The target was an LTXXQ motif family protein with this sequence: MKLLPLLLTLFLSINVFAQDPMLQKNNQALDEQAKELTQTYSKELALNGEQIGMFENKVEEFLIRSEKIKKEFQGRKMLEMLYTLQARETAEMDNILTRPQLELYKQIKPRIQPLEELDMDKKK

The starting design was a 90-residue minibinder with this sequence: PSKAEIIYEALIKKANEEELDEEEKNEIAEQLFNAMIDMAEELGLEDEDDIAEKVLEMLEEAGIKDEDLLYILRANAKDYVKAYAKVKNQ

Predicted complex (target, then binder):
Amino acid sequence: MKLLPLLLTLFLSINVFAQDPMLQKNNQALDEQAKELTQTYSKELALNGEQIGMFENKVEEFLIRSEKIKKEFQGRKMLEMLYTLQARETAEMDNILTRPQLELYKQIKPRIQPLEELDMDKKK
Amino acid sequence: PSKAEIIYEALIKKANEEELDEEEKNEIAEQLFNAMIDMAEELGLEDEDDIAEKVLEMLEEAGIKDEDLLYILRANAKDYVKAYAKVKNQ
Repeated sequence: MKLLPLLLTLFLSINVFAQDPMLQKNNQALDEQAKELTQTYSKELALNGEQIGMFENKVEEFLIRSEKIKKEFQGRKMLEMLYTLQARETAEMDNILTRPQLELYKQIKPRIQPLEELDMDKKK
Repeated sequence: PSKAEIIYEALIKKANEEELDEEEKNEIAEQLFNAMIDMAEELGLEDEDDIAEKVLEMLEEAGIKDEDLLYILRANAKDYVKAYAKVKNQ
């Protein structure tokens, strides 16, 4: 009783301290980007209300993971990892979108979210 | 043949001889883009539009039988080449 509860409390506290405050601020900016992207996609795909929420959460997840890749890698390696991540996001959208919506999503994604805009942080 | 040409031919063979799921198609597409860009640069092409045009020519001559893979390659070729040109100077 005495040691196990103490170790659990310490373990939970350590995990909380691992978060970077700068990363938290970037996630708020990425939340706005995810909202704007979702609005654009919603017009093209005719998303319903339940799909909009799930889609936005997935887009935000992808933006956060993309930022980590851009911070840790550069050059061709970064491009390869961002392309692979994009393909993973598309596969996961199958759980949110209908088959016709998913097919259209694949067609419009290179236009709405081109890989060439990798350094959106540097662009105002 | 160059390293890029050897890789290119191996990827085409794999694409035509194996059944690929969606994730595997995207992985092969990425590797094909890298090989084709390298081949275009070995020919002396430097401009991103010239490289993209050459990549698209290679795709039409590649003999890839998988229509879904061809779609992925055609849909993303220009975007991938432009992104490569941007990160190349980093």

The site had two parts: a helical face of the target running through R76, L79, E80, Y83 and A87, and a neighbouring stretch that led from helical K106 and P110 into the P114–E116 loop. The binder met it with helices 2 and 4. All structures and binding outcomes described here were computed, and none was measured at the bench. Each mutant was built on and compared with the current lead, which at first was the starting design.

The first mutant, D38Q, removed the charge from a helix 2 aspartate that formed a salt bridge with target R76. Judged against the current lead, its predicted hold on the target was far looser. The complex could not be modelled reliably, so there were no new contacts to inspect. A neutral amide cannot replace an ion pair, which suggested that the starting interface relied on this one. D38 was kept.

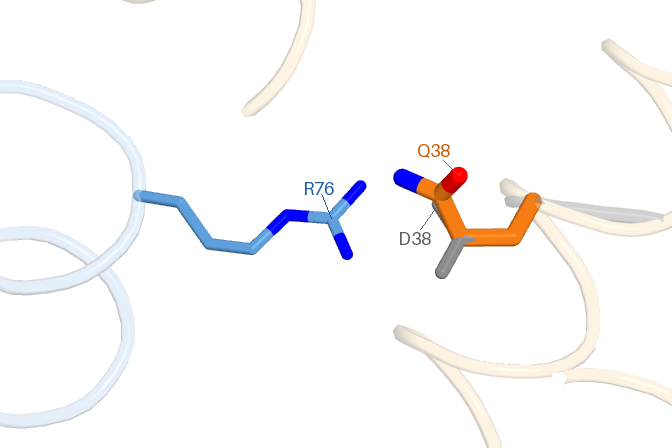
D38Q overlaid on the lead's pose near target R76, with the old side chain in gray, the new one in orange and the target residue in blue. Throughout, dashed lines are the polar contacts of just the one model drawn; the text goes by what most predictions agree on, which may be fewer bonds.

D79N neutralized a helix 4 aspartate that lay against target P114 and L115 and hydrogen-bonded to the L115 backbone. In the prediction, this mutant behaved as a binder equivalent to the current lead, and it was not adopted. Asparagine preserved both the packing and the hydrogen bond. Shape and hydrogen bonding therefore seemed to matter more here than negative charge.

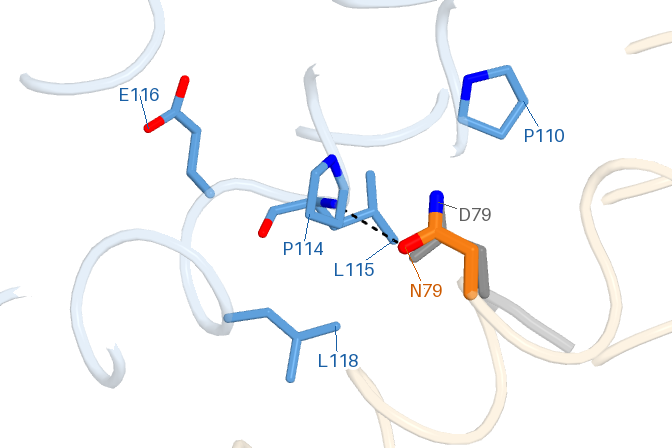
D79N beside target P110, P114, L115, E116 and L118.

N34Q+D79F lengthened the helix 2 amide that touched and hydrogen-bonded to target E80, and put an aromatic ring in place of the aspartate on the target's P114–L115 loop segment. With this pair, the binder ended up with far worse predicted binding. No dependable binding mode emerged, and the lead was unchanged. A phenylalanine side chain cannot make the backbone hydrogen bond, and glutamine may have overshot its partner, but the two effects could not be separated.

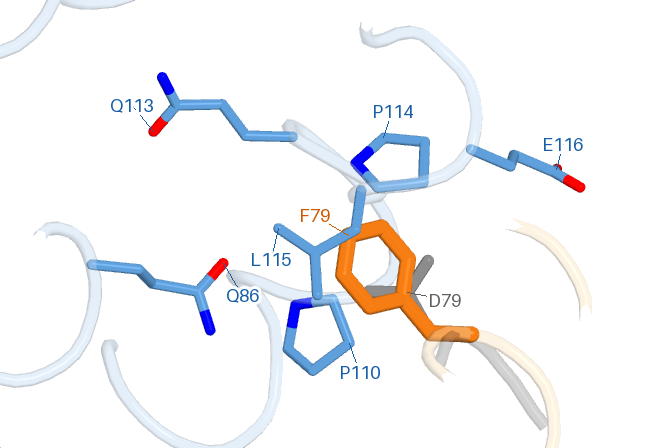
D79F overlaid on the lead's pose, with target Q86, P110, Q113, P114, L115 and E116.

E30D shortened a helix 2 glutamate that rested on target E80 and Y83 and hydrogen-bonded to target T84, with its charge close to that of E80. The modelled interface after E30D was plausibly much less stable, and the mutation was dropped. The binder's placement became uncertain. Aspartate probably gave up the reach needed for those contacts while keeping a negative charge near an acidic neighbour.

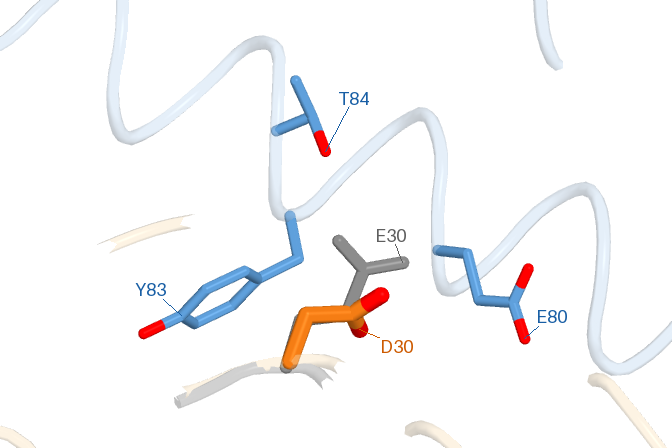
E30D overlaid on the lead's pose, with target E80, Y83 and T84.

D79Y+K82Y placed two tyrosines on helix 4, where D79 held target P114 and L115 and K82 leaned on target E116. Predicted binding went down, and neither mutation was retained. The structure was too uncertain to assign contacts. Two bulky rings may have crowded the target loop or displaced the hydrogen bond to its backbone, though neither could be blamed individually.

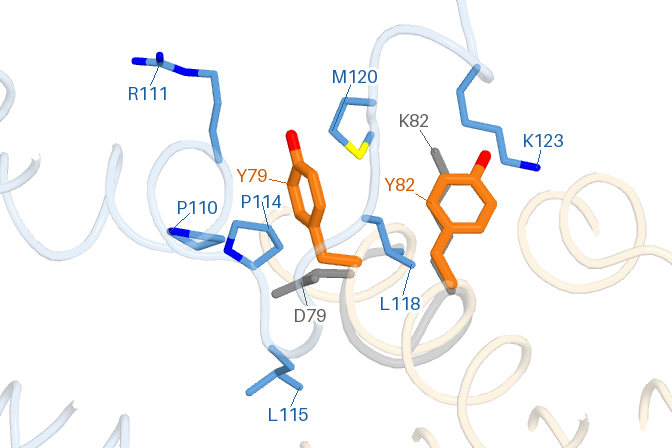
D79Y+K82Y with target P110, R111, P114, L115, L118, M120 and K123.

K82S changed that lysine alone, trading its long reach toward target E116 for a small polar side chain. The predicted result was a probable wash, so K82 stayed. Serine still touched target E116, while binder E48 now sat near that same negative charge. Neither the length nor the charge of the lysine appeared essential.

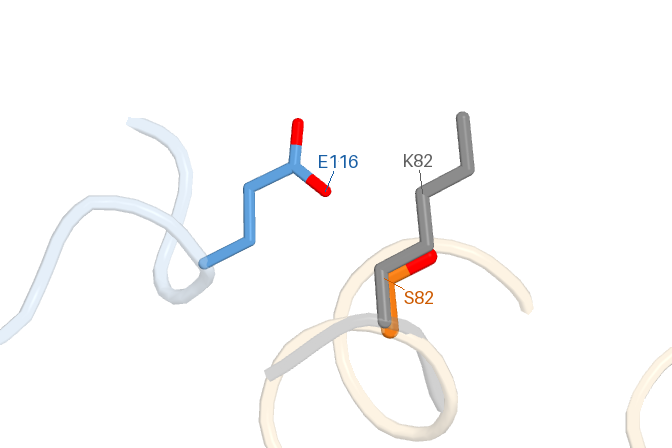
K82S next to target E116.

A83V enlarged a helix 4 alanine nestled against target L79 and L115. Compared with the current lead, the mutant's computed grip was far looser, and alanine remained. No trustworthy arrangement of the two chains was found. The likely explanation was limited room between the two leucines, perhaps compounded by the low helix propensity of β-branched valine.

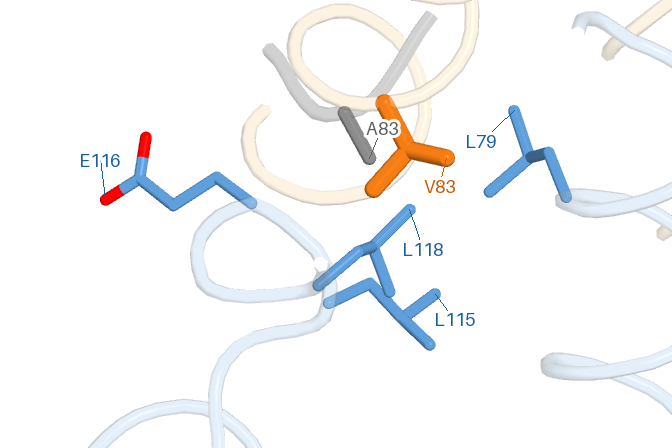
A83V overlaid on the lead's pose, with target L79, L115, E116 and L118.

I37W introduced tryptophan at a helix 2 position that only grazed target R76. The mutant was modelled as a severely compromised binder and was set aside. Without a reliable complex, the cause remained open. The large indole may have obstructed target R76 and its salt bridge with binder D38, or disturbed the binder's own packing.

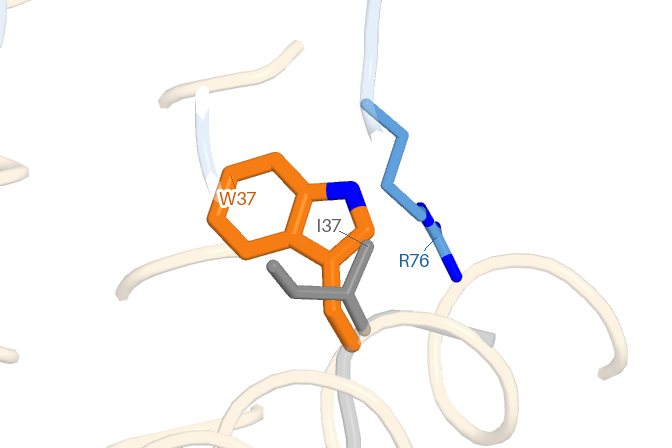
I37W overlaid on the lead's pose near target R76.

I72F put an aromatic ring on helix 4 where isoleucine made only marginal contact with target Y83. The binder was predicted to end up binding worse, so I72 was kept. Its position on the target was unresolved, leaving no evidence of ring stacking. Phenylalanine may simply have been the wrong shape for the available space.

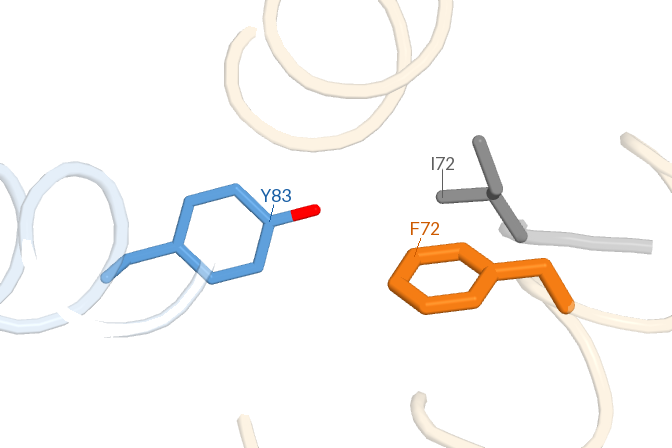
I72F next to target Y83.

A75I enlarged a helix 4 alanine that scarcely reached target P110. The computed interface after A75I was plausibly much more stable, and this mutant became the current lead. Isoleucine lay against target K106, and binder K86 gained packing against target E116. Lysine offers a long aliphatic stem beneath its charged tip, so the larger hydrophobic side chain probably filled a gap that alanine had left open.

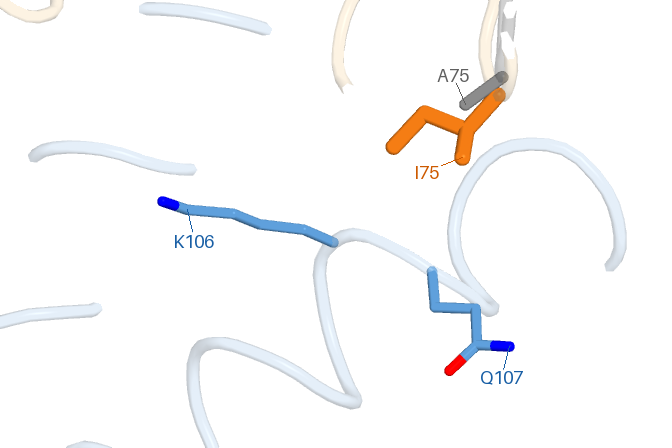
A75I with target K106 and Q107.

E30L, made on the A75I lead, replaced the glutamate that contacted target E80 and Y83 and hydrogen-bonded to target T84. Predicted binding went up, and the lead became E30L+A75I. Leucine kept the packing against target E80 and Y83, while both the hydrogen bond and the close approach of like charges disappeared. Taken with E30D, this suggested that the position needed enough bulk to cover the target helix and did better without a negative charge, even at the cost of a hydrogen bond.

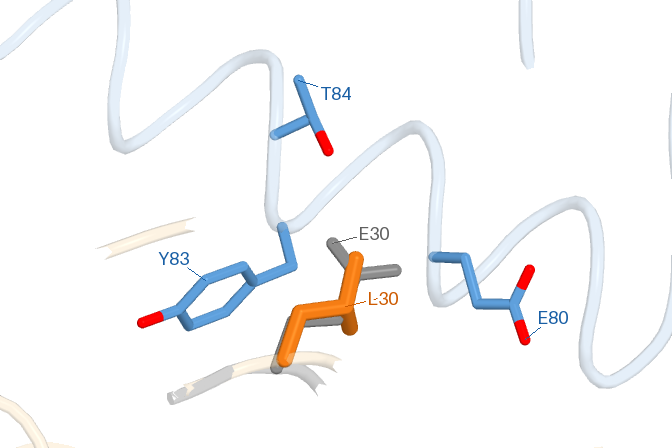
E30L with target E80, Y83 and T84.

N76I exchanged a helix 4 amide lying against target Y83 for a branched hydrophobic side chain. The prediction was a probable impairment, and N76 stayed. Isoleucine still touched target Y83, but binder F33 lost its contact with that ring and binder E23 lost its salt bridge to target R88. Binder N34 picked up target R76, and binder D79 gained a hydrogen bond to the backbone of target E116 while approaching its negative charge. These scattered changes suggested that isoleucine had shifted the binder into a less favorable seating.

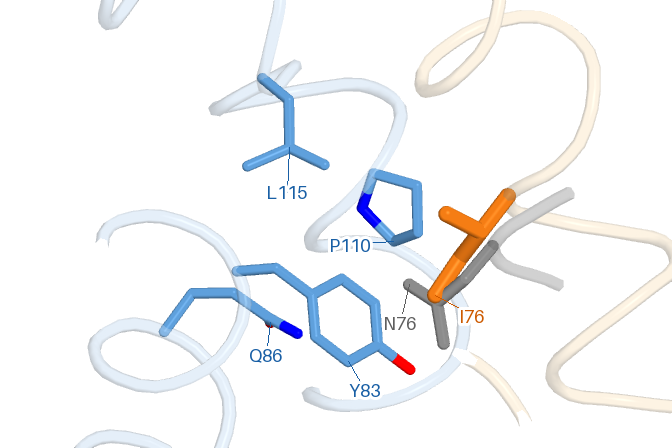
N76I with target Y83, Q86, P110 and L115.

A83L returned to the helix 4 alanine, which in this lead touched target L79, L115 and E116. Judged against the current lead, the mutant's predicted hold was looser, and it was not carried forward. Leucine touched the same residues, and binder Y84 gained contact with target L79, so the contacts alone did not explain the decline. Since valine had also fared badly, albeit on an earlier lead, the simplest inference was that a small side chain let helix 4 sit close to the target.

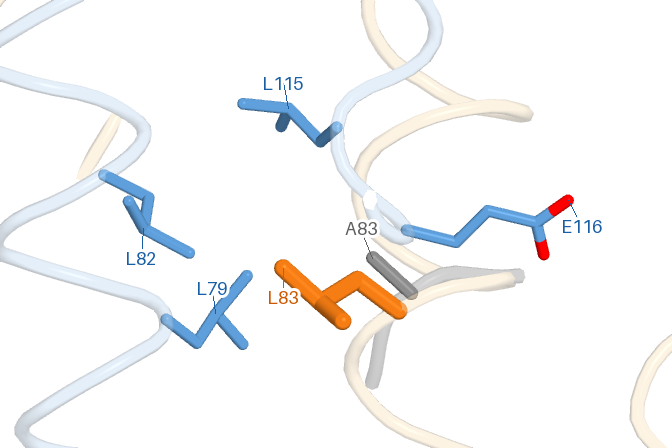
A83L with target L79, L82, L115 and E116.

N34H+Y71E changed two hydrogen-bonding residues: N34 on helix 2, paired with target E80, and Y71 on helix 4, paired with target Q107. The mutant behaved as an improved binder in the prediction, and both mutations entered the lead. Both hydrogen bonds were gone, with H34 now resting on target R76 and E71 near the like charge of target E103. Binder I75 extended its packing to target Q107 and P110, and binder N26 settled against target Y83. Meanwhile, binder D38 lost its salt bridge to target R76 and binder K82 left target E116. Histidine against the arginine may have compensated for the salt bridge, and removing the tyrosine may have let I75 seat more fully. Neither mutation was tried alone, so the credit belonged to the pair.

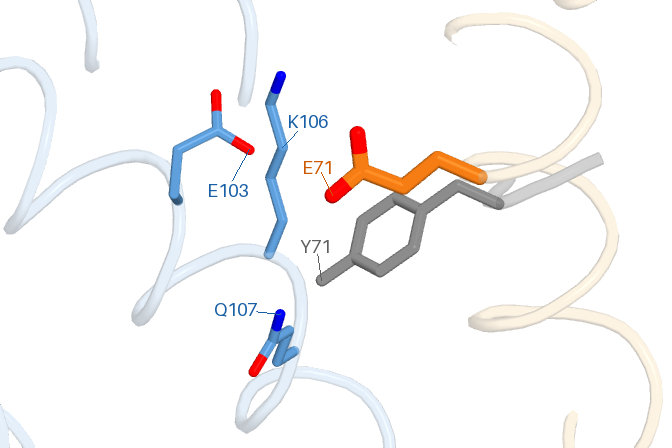
Y71E with target E103, K106 and Q107.

Y80F removed the hydroxyl from a helix 4 tyrosine set against target L79 and Y83. The modelled interface afterward was plausibly less stable, so tyrosine was retained. Phenylalanine kept both contacts and binder K82 regained target E116, but binder N26 lost its packing with target Y83, as did binder Y84 with target R76. No hydrogen bond to the target accounted for the hydroxyl's value; it may have helped position the ring and its neighbours.

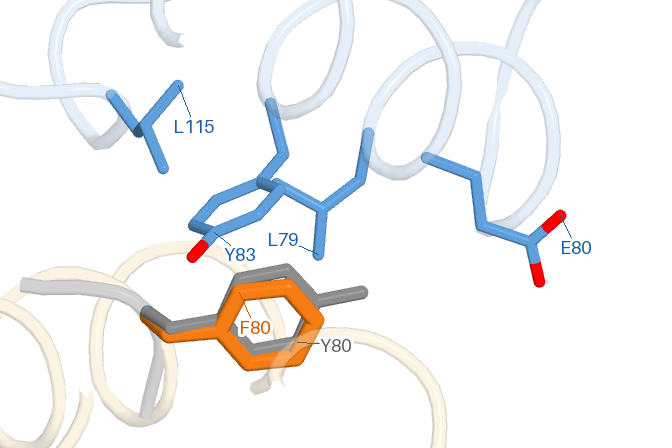
Y80F with target L79, E80, Y83 and L115.

K86Y placed a ring near the end of helix 4, where the lysine by now only brushed target E116. Predicted binding stayed put, as did the lead. Tyrosine made fuller contact with target E116, but covering this charged loop residue at the edge of the site apparently added little.

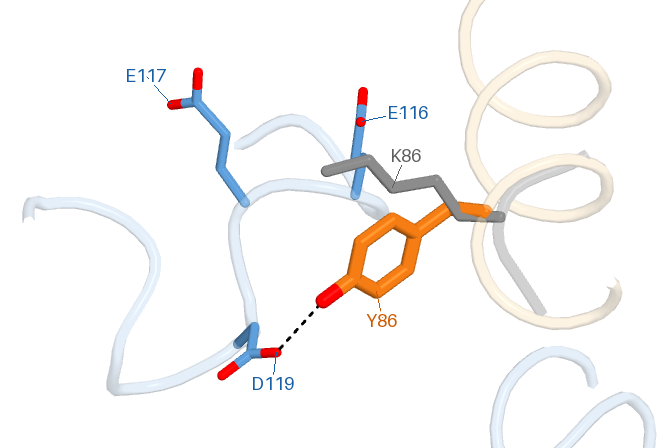
K86Y with target E116, E117 and D119.

The best design of the series was E30L+N34H+Y71E+A75I. It had a confidently modelled interface and was predicted to bind far better than the start.

Its sequence was: PSKAEIIYEALIKKANEEELDEEEKNEIALQLFHAMIDMAEELGLEDEDDIAEKVLEMLEEAGIKDEDLLEILRINAKDYVKAYAKVKNQ

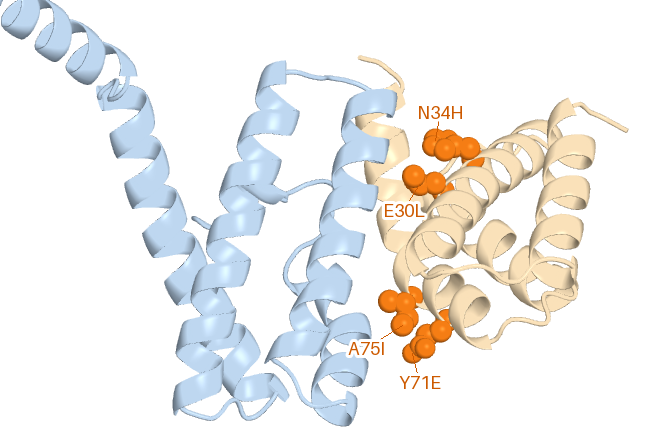
The whole final complex, with the target in pale blue, the binder in pale orange and the side chains that differ from the start as orange spheres.

Overall, the predictions favored a binder that covered target L79 and Y83 closely and extended hydrophobic contact toward target K106, Q107 and P110. Binder N26, L30, F33, N76 and Y80 surrounded target Y83, while binder Y80, A83, Y84 and V87 covered target L79. Of these, N26, F33, Y84 and V87 were never varied, so their roles rested on modelled contacts alone. The clearest preferences were for isoleucine over alanine at binder position 75 and for leucine over an acid at position 30, opposite target E80.

Elsewhere on the binder, the predictions favored a small alanine at 83, asparagine over isoleucine at 76, tyrosine over phenylalanine at 80, and aspartate or asparagine at 79 to hydrogen-bond with the backbone of target L115. Target R76 appeared to need a partner, supplied first by the salt bridge from binder D38 and later by packing from binder H34, which was supported only in combination with E71. Binder positions 82 and 86 tolerated serine and tyrosine, respectively, without predicted gain. The predictions argued against shortening position 30, enlarging 83, neutralizing 38 while it held the salt bridge, and placing aromatic rings at 37 or 72. Rings at 79 were also disfavored, though they were seen only in double mutants.